# A minibinder against a Lachnospiraceae anti-sigma factor antagonist

The starting design is an 80-residue minibinder that lays its second and third helices against the target, an anti-sigma factor antagonist from Lachnospiraceae.

Target sequence: MEYELNGVNLIVHLPGELDHHSVRTLPQDIELLFGEYEIRRIIFDFSAVTFMDSSGIGAVLGRYKRMCERDGDITLYGMNRRTRKLLEMAGVGKLAAMYEKKEEALKR

Starting design: PSFRDRVRELMRRLFRANGFSDAALDERFDGAYKLAEMILEDQIERAGGKPLPRAEYRRRLAGIVEDLMRSAIDVLKAQQ

Helix 2 runs from the target's hydrophobic Leu86, Met89 and Ala90 to its Phe51, forming salt bridges with target Arg82, Glu17 and Asp19. Helix 3 follows the target from Ser54 and Ile57 to Leu61, Tyr64 and Lys65. All structures and outcomes here are computed predictions, untested by experiment.

## Along the binding face

Is the predicted effect on affinity of tryptophan in place of Gly31, with lysine in place of Leu68, positive, negative or null? Negative. Gly31 only grazes the target's Met89, while Leu68 rests on target Ser54 and Ile57. The variant has no reliable modelled placement. Crowding at 31 or a buried charge at 68 could be responsible.

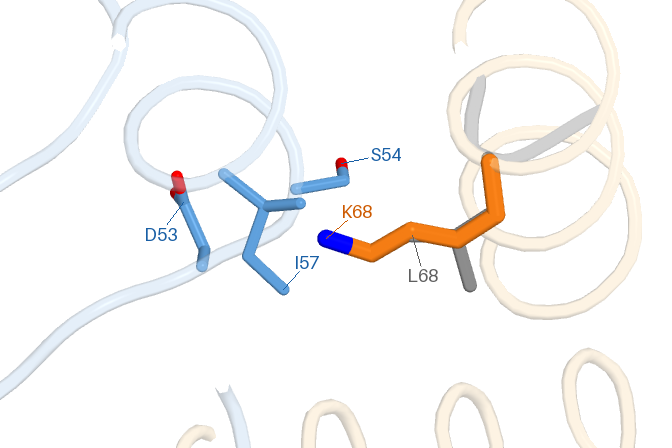
Lysine in place of Leu68, laid onto the earlier design's pose near target Asp53, Ser54 and Ile57, with the old side chain gray, the new one orange and target residues blue. Each close-up shows one of several predicted models, with close polar atoms joined by dashes; a bond that most other predictions lack is treated as absent in the text.

Should we expect histidine in place of Lys34, with tyrosine in place of Arg46, to leave binding intact or change it? Change it, much for the worse. Lys34 lies against the target's Met89, and Arg46 touches target Phe51 while pairing with Glu17 and Asp19. How the variant sits is uncertain. Losing those salt bridges is a plausible cause, though the two mutations cannot be separated.

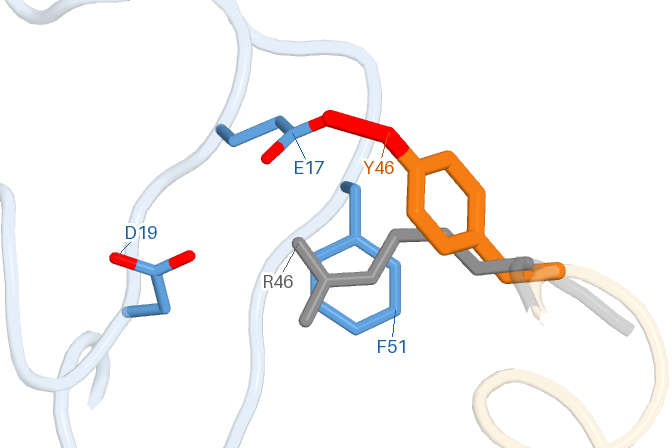
Tyrosine in place of Arg46, near target Glu17, Asp19 and Phe51.

Would a variant with glutamate in place of Lys34 and alanine in place of Leu35 bind less well than the starting design? No, it is predicted to bind better, and both mutations are kept. Position 34 still touches the target's Met89. Ala35 holds target Met89 and Ala90 but gives up Leu86, which the binder's Ile39 now reaches, while binder Asp74 leaves target Lys65. The smaller side chain may let the helix settle more comfortably, but this step tests only the pair.

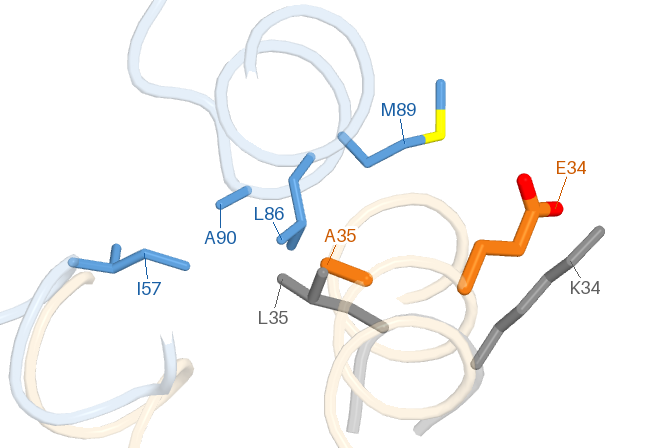
Glutamate in place of Lys34 and alanine in place of Leu35, near target Ile57, Leu86, Met89 and Ala90.

What is the predicted effect of alanine in place of Leu25? Neutral. Neither side chain makes lasting contact with the target, which probably explains the indifference. Leu25 stays.

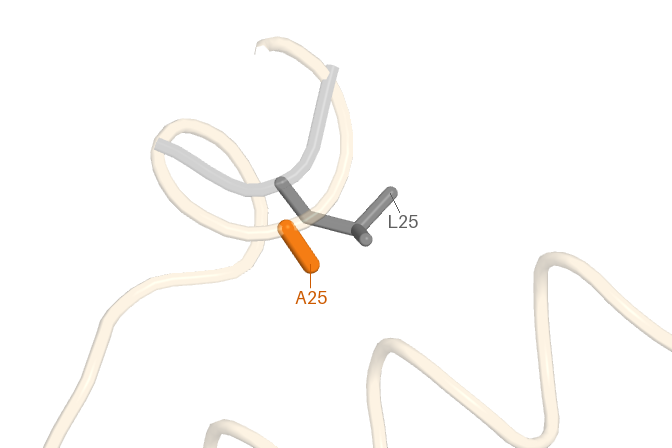
Alanine in place of Leu25, with no target residue close enough to draw.

Does alanine in place of Leu25, combined with leucine in place of Val75, impair binding? Yes, predicted binding is impaired, and neither is kept. Position 25 remains away from the target, and Leu75 touches the same target residues as valine: Leu61, Tyr64 and Leu95. Since Ala25 alone is neutral, suspicion falls on Leu75, but the contacts do not explain the loss.

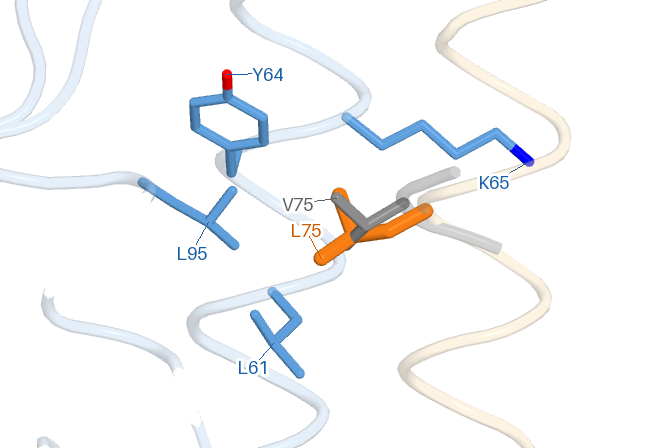
Leucine in place of Val75, near target Leu61, Tyr64, Lys65 and Leu95.

Is threonine in place of Ile39, with leucine in place of Gln79, expected to enhance or reduce affinity? It is expected to reduce it sharply. Ile39 sits against the target's Asp53 and Leu86, and Gln79 hydrogen-bonds to target Tyr64. The variant cannot be placed with confidence. Threonine offers less hydrophobic surface and leucine's side chain cannot hydrogen-bond, so either could hurt.

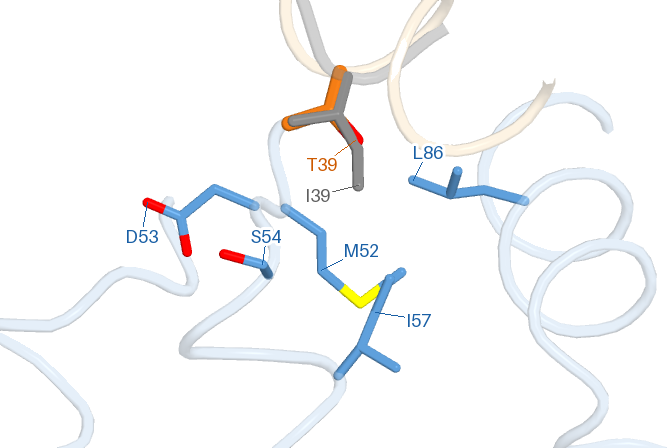
Threonine in place of Ile39, near target Asp53, Ser54, Ile57 and Leu86.

## Around the target's Met89 and Ala90, and the flanking sites

Is the predicted effect of arginine in place of Ala72 positive, negative or null? Positive, and Arg72 joins the best design so far. Alanine has no regular contact with the target, whereas arginine hydrogen-bonds to the backbone of target Ala90. The gain probably comes from having a side chain long enough to reach this spot.

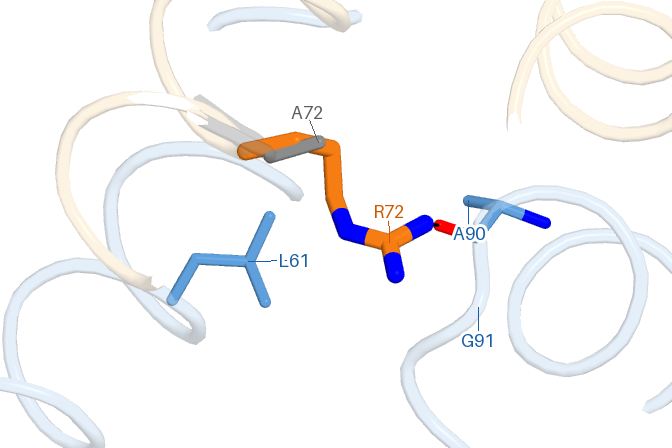
Arginine in place of Ala72, near target Leu61, Ala90 and Gly91.

Should we expect glutamate in place of Gly31 to leave binding intact or change it? Change it, for the worse, so glycine stays. Glycine merely brushes the target's Met89 and Ala90. Glutamate presses on Met89 and forms a salt bridge with target Lys94, and binder Met38 also meets Met89. The added contacts do not explain the loss; there may be too little room for a side chain here.

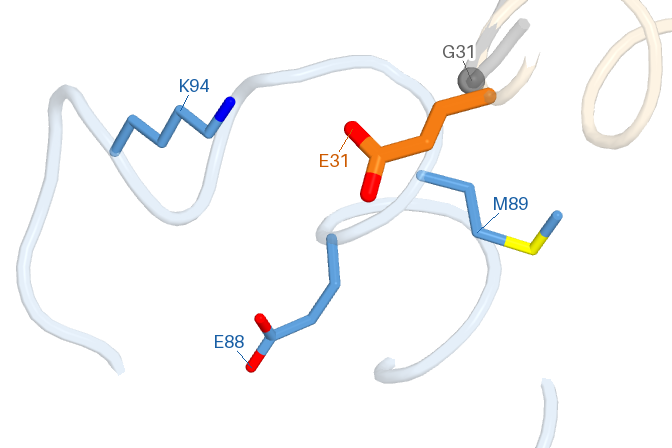
Glutamate in place of Gly31, near target Glu88, Met89 and Lys94.

Would a variant with glutamine in place of Met38 and proline in place of Asp42 bind less well than the best design so far? Yes, far less well by prediction. Met38 covers the target's Arg82, Lys85 and Leu86, and its backbone hydrogen-bonds to Arg82. Asp42 touches target Phe51 and pairs with Arg82. No dependable arrangement emerges for the variant. Proline removes a charge and tends to break helices, while glutamine makes a hydrophobic contact polar, so both may contribute.

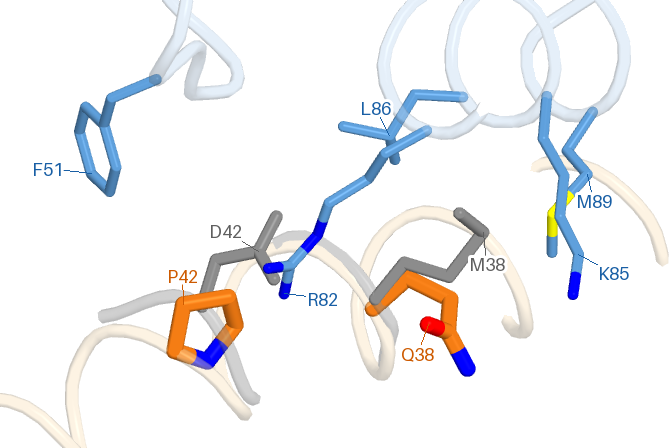
Glutamine in place of Met38 and proline in place of Asp42, near target Phe51, Arg82, Lys85 and Leu86.

What does tryptophan in place of Ala78 do to predicted binding? It weakens it, and alanine stays. Alanine touches only the target's Lys65, while tryptophan extends to target Cys68 and Glu69 as well. This largely polar edge may be a poor home for a big aromatic ring.

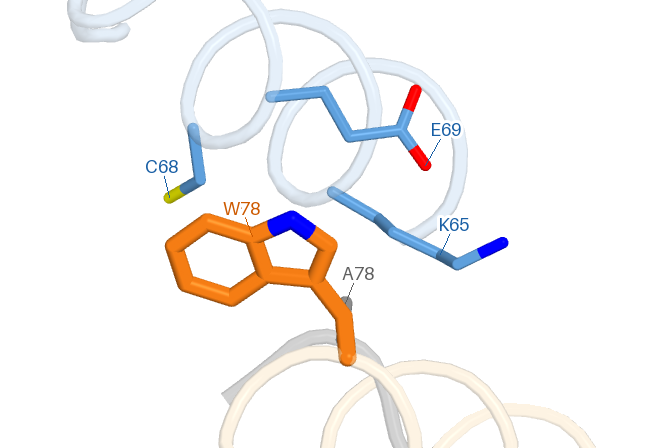
Tryptophan in place of Ala78, near target Lys65, Cys68 and Glu69.

Does leucine in place of Ala35, restoring the original residue, impair binding? Yes, in the prediction it does. Leucine adds the target's Ile57 and Leu86 to alanine's Met89 and Ala90, but its neighbours rearrange. Binder Glu34 loses target Met89, binder Met38 trades Arg82 for Met89, and binder Ile39 trades Leu86 for Ser54. This reversal isolates position 35 and suggests that alanine, which stays, lets the rest of the helix fit better.

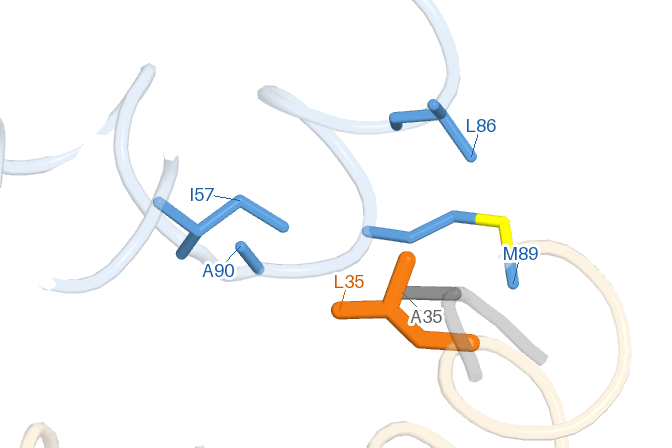
Leucine in place of Ala35, near target Ile57, Leu86, Met89 and Ala90.

Is phenylalanine in place of Arg72, with leucine in place of Val75, expected to enhance or reduce affinity? It is expected to do neither, and the pair is not adopted. Phe72 exchanges the hydrogen bond for packing against the target's Leu61, Ala90 and Gly91. Position 75 keeps target Tyr64 but shifts from Leu61 to Lys65, and binder Ser71 also loses Leu61. The ring's packing may offset these losses.

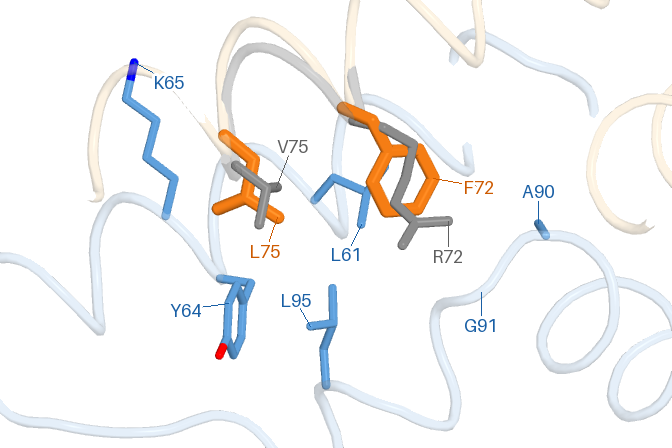
Phenylalanine in place of Arg72 and leucine in place of Val75, near target Leu61, Tyr64, Lys65, Ala90 and Gly91.

## The charges around the target's Phe51, and the packing along both helices

Is the predicted effect of lysine in place of Gln43, with glutamate in place of Arg58, positive, negative or null? Strongly positive, and both are carried forward. Lys43 keeps glutamine's contact with the target's Phe51 and adds packing and a salt bridge with target Asp53. Position 58 has no persistent target contact before or after. The new charge pair is the likelier explanation, although neither mutation is tested alone.

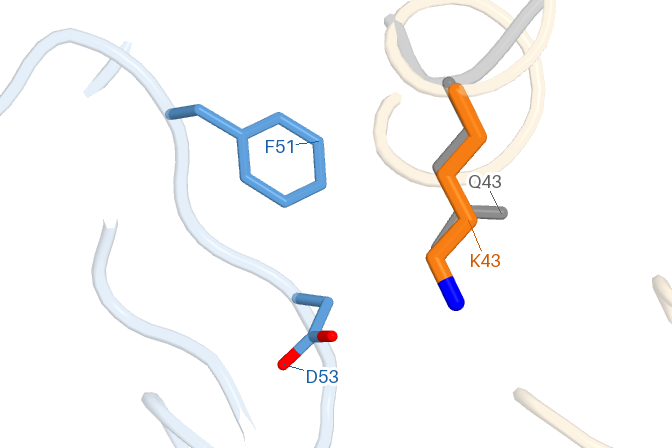
Lysine in place of Gln43, near target Phe51 and Asp53.

Should we expect methionine in place of Glu41, with isoleucine in place of Leu68, to leave binding intact or change it? Change it, for the worse, so neither is kept. Glu41 pairs with the target's Arg82, whereas methionine finds no stable partner on the target. Ile68 retains target Ile57 but loses Ser54. Either loss could account for the result.

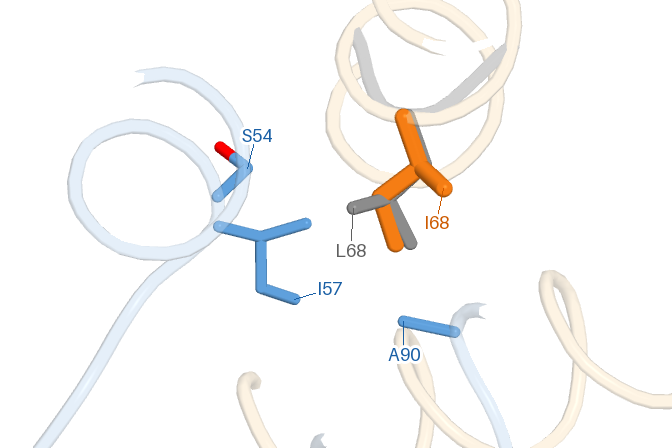
Isoleucine in place of Leu68, near target Ser54, Ile57 and Ala90.

Would a variant with phenylalanine in place of Arg46 bind less well than the best design so far? Yes, it is predicted to, and arginine stays. The ring still meets the target's Phe51, but the packing and salt bridge with target Glu17 vanish, and binder Asp67 no longer rests against target Ser54. Aromatic contact apparently cannot replace the charge pair.

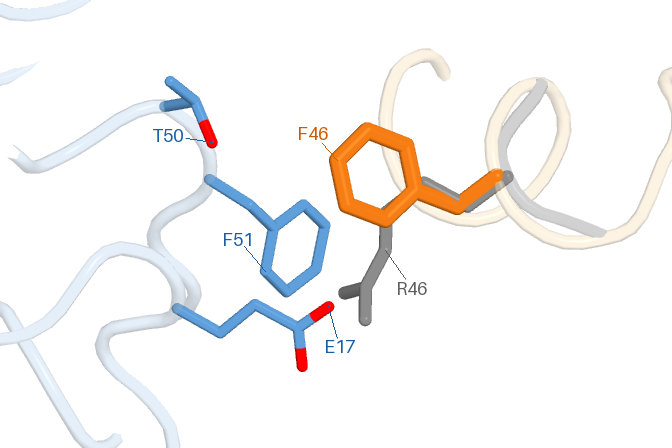
Phenylalanine in place of Arg46, near target Glu17, Thr50 and Phe51.

What is the predicted effect of phenylalanine in place of Gly31? Negative. The ring leans on the target's Met89, which glycine only skims, and binder Ala35 loses both Met89 and Ala90. Binder Met38 gains Met89 and a backbone hydrogen bond to target Arg82, and binder Val75 gains target Leu95, evidently without compensating. As with glutamate and tryptophan, added bulk may disturb a close approach, so glycine stays.

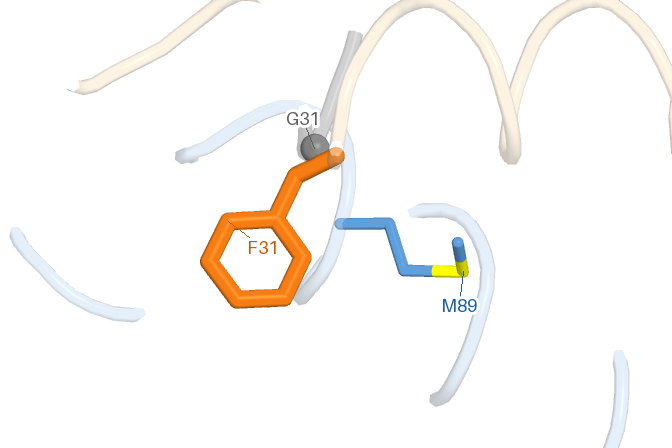
Phenylalanine in place of Gly31, near target Met89.

Does glutamate in place of Asp42, with histidine in place of Arg46, impair binding? Yes, predicted binding suffers, and the pair is dropped. Glu42 preserves aspartate's contacts with the target's Phe51 and Arg82, including the salt bridge. His46 loses target Phe51 and only grazes Glu17, and binder Asp67 again loses its packing against target Ser54. The resemblance to the Phe46 result points to the missing arginine, though Glu42 may contribute.

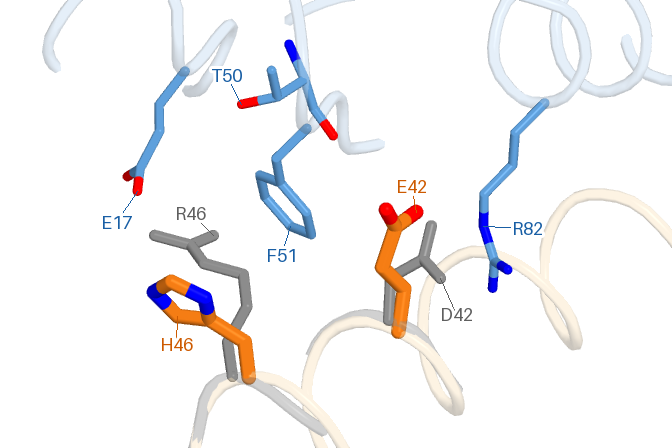
Glutamate in place of Asp42 and histidine in place of Arg46, near target Glu17, Phe51 and Arg82.

## What the target wants from a binder

The best design overall carries Glu34, Ala35, Lys43, Glu58 and Arg72. It has a confidently modelled interface and is predicted to bind far better than the starting design.

Final design: PSFRDRVRELMRRLFRANGFSDAALDERFDGAYEAAEMILEDKIERAGGKPLPRAEYERRLAGIVEDLMRSRIDVLKAQQ

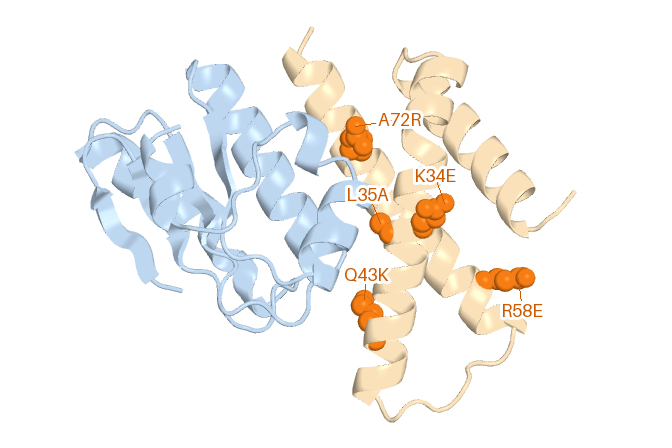
The final complex, with the target pale blue, the binder pale orange and the side chains that differ from the start as orange spheres.

On helix 2, the predictions favor small residues facing the target's Met89 and Ala90, namely Gly31 and Ala35, followed by hydrophobic Met38 and Ile39 against target Leu86. Beyond these they favor matched charges: acids at binder positions 41 and 42 for target Arg82, lysine at 43 for target Asp53, and arginine at 46 for target Glu17.

On helix 3, they favor a long side chain at 72 that reaches the target's Ala90: arginine helps, and phenylalanine with Leu75 does about as well. The best design also retains Leu68 against target Ile57 and Val75 against Leu61 and Tyr64, with hydrogen bonds from Asp67 to target Ser54 and from Gln79 to Tyr64. Support for several positions, including 38, 39, 41, 42, 43, 68 and 79, comes only from paired mutations, and Asp67 is never varied.

The predictions argue against bulk at 31, 35 and 78, against trading Arg46 for a ring, and probably against proline within helix 2. Extra contacts alone are a poor guide, since several larger side chains touch more of this target yet weaken predicted binding.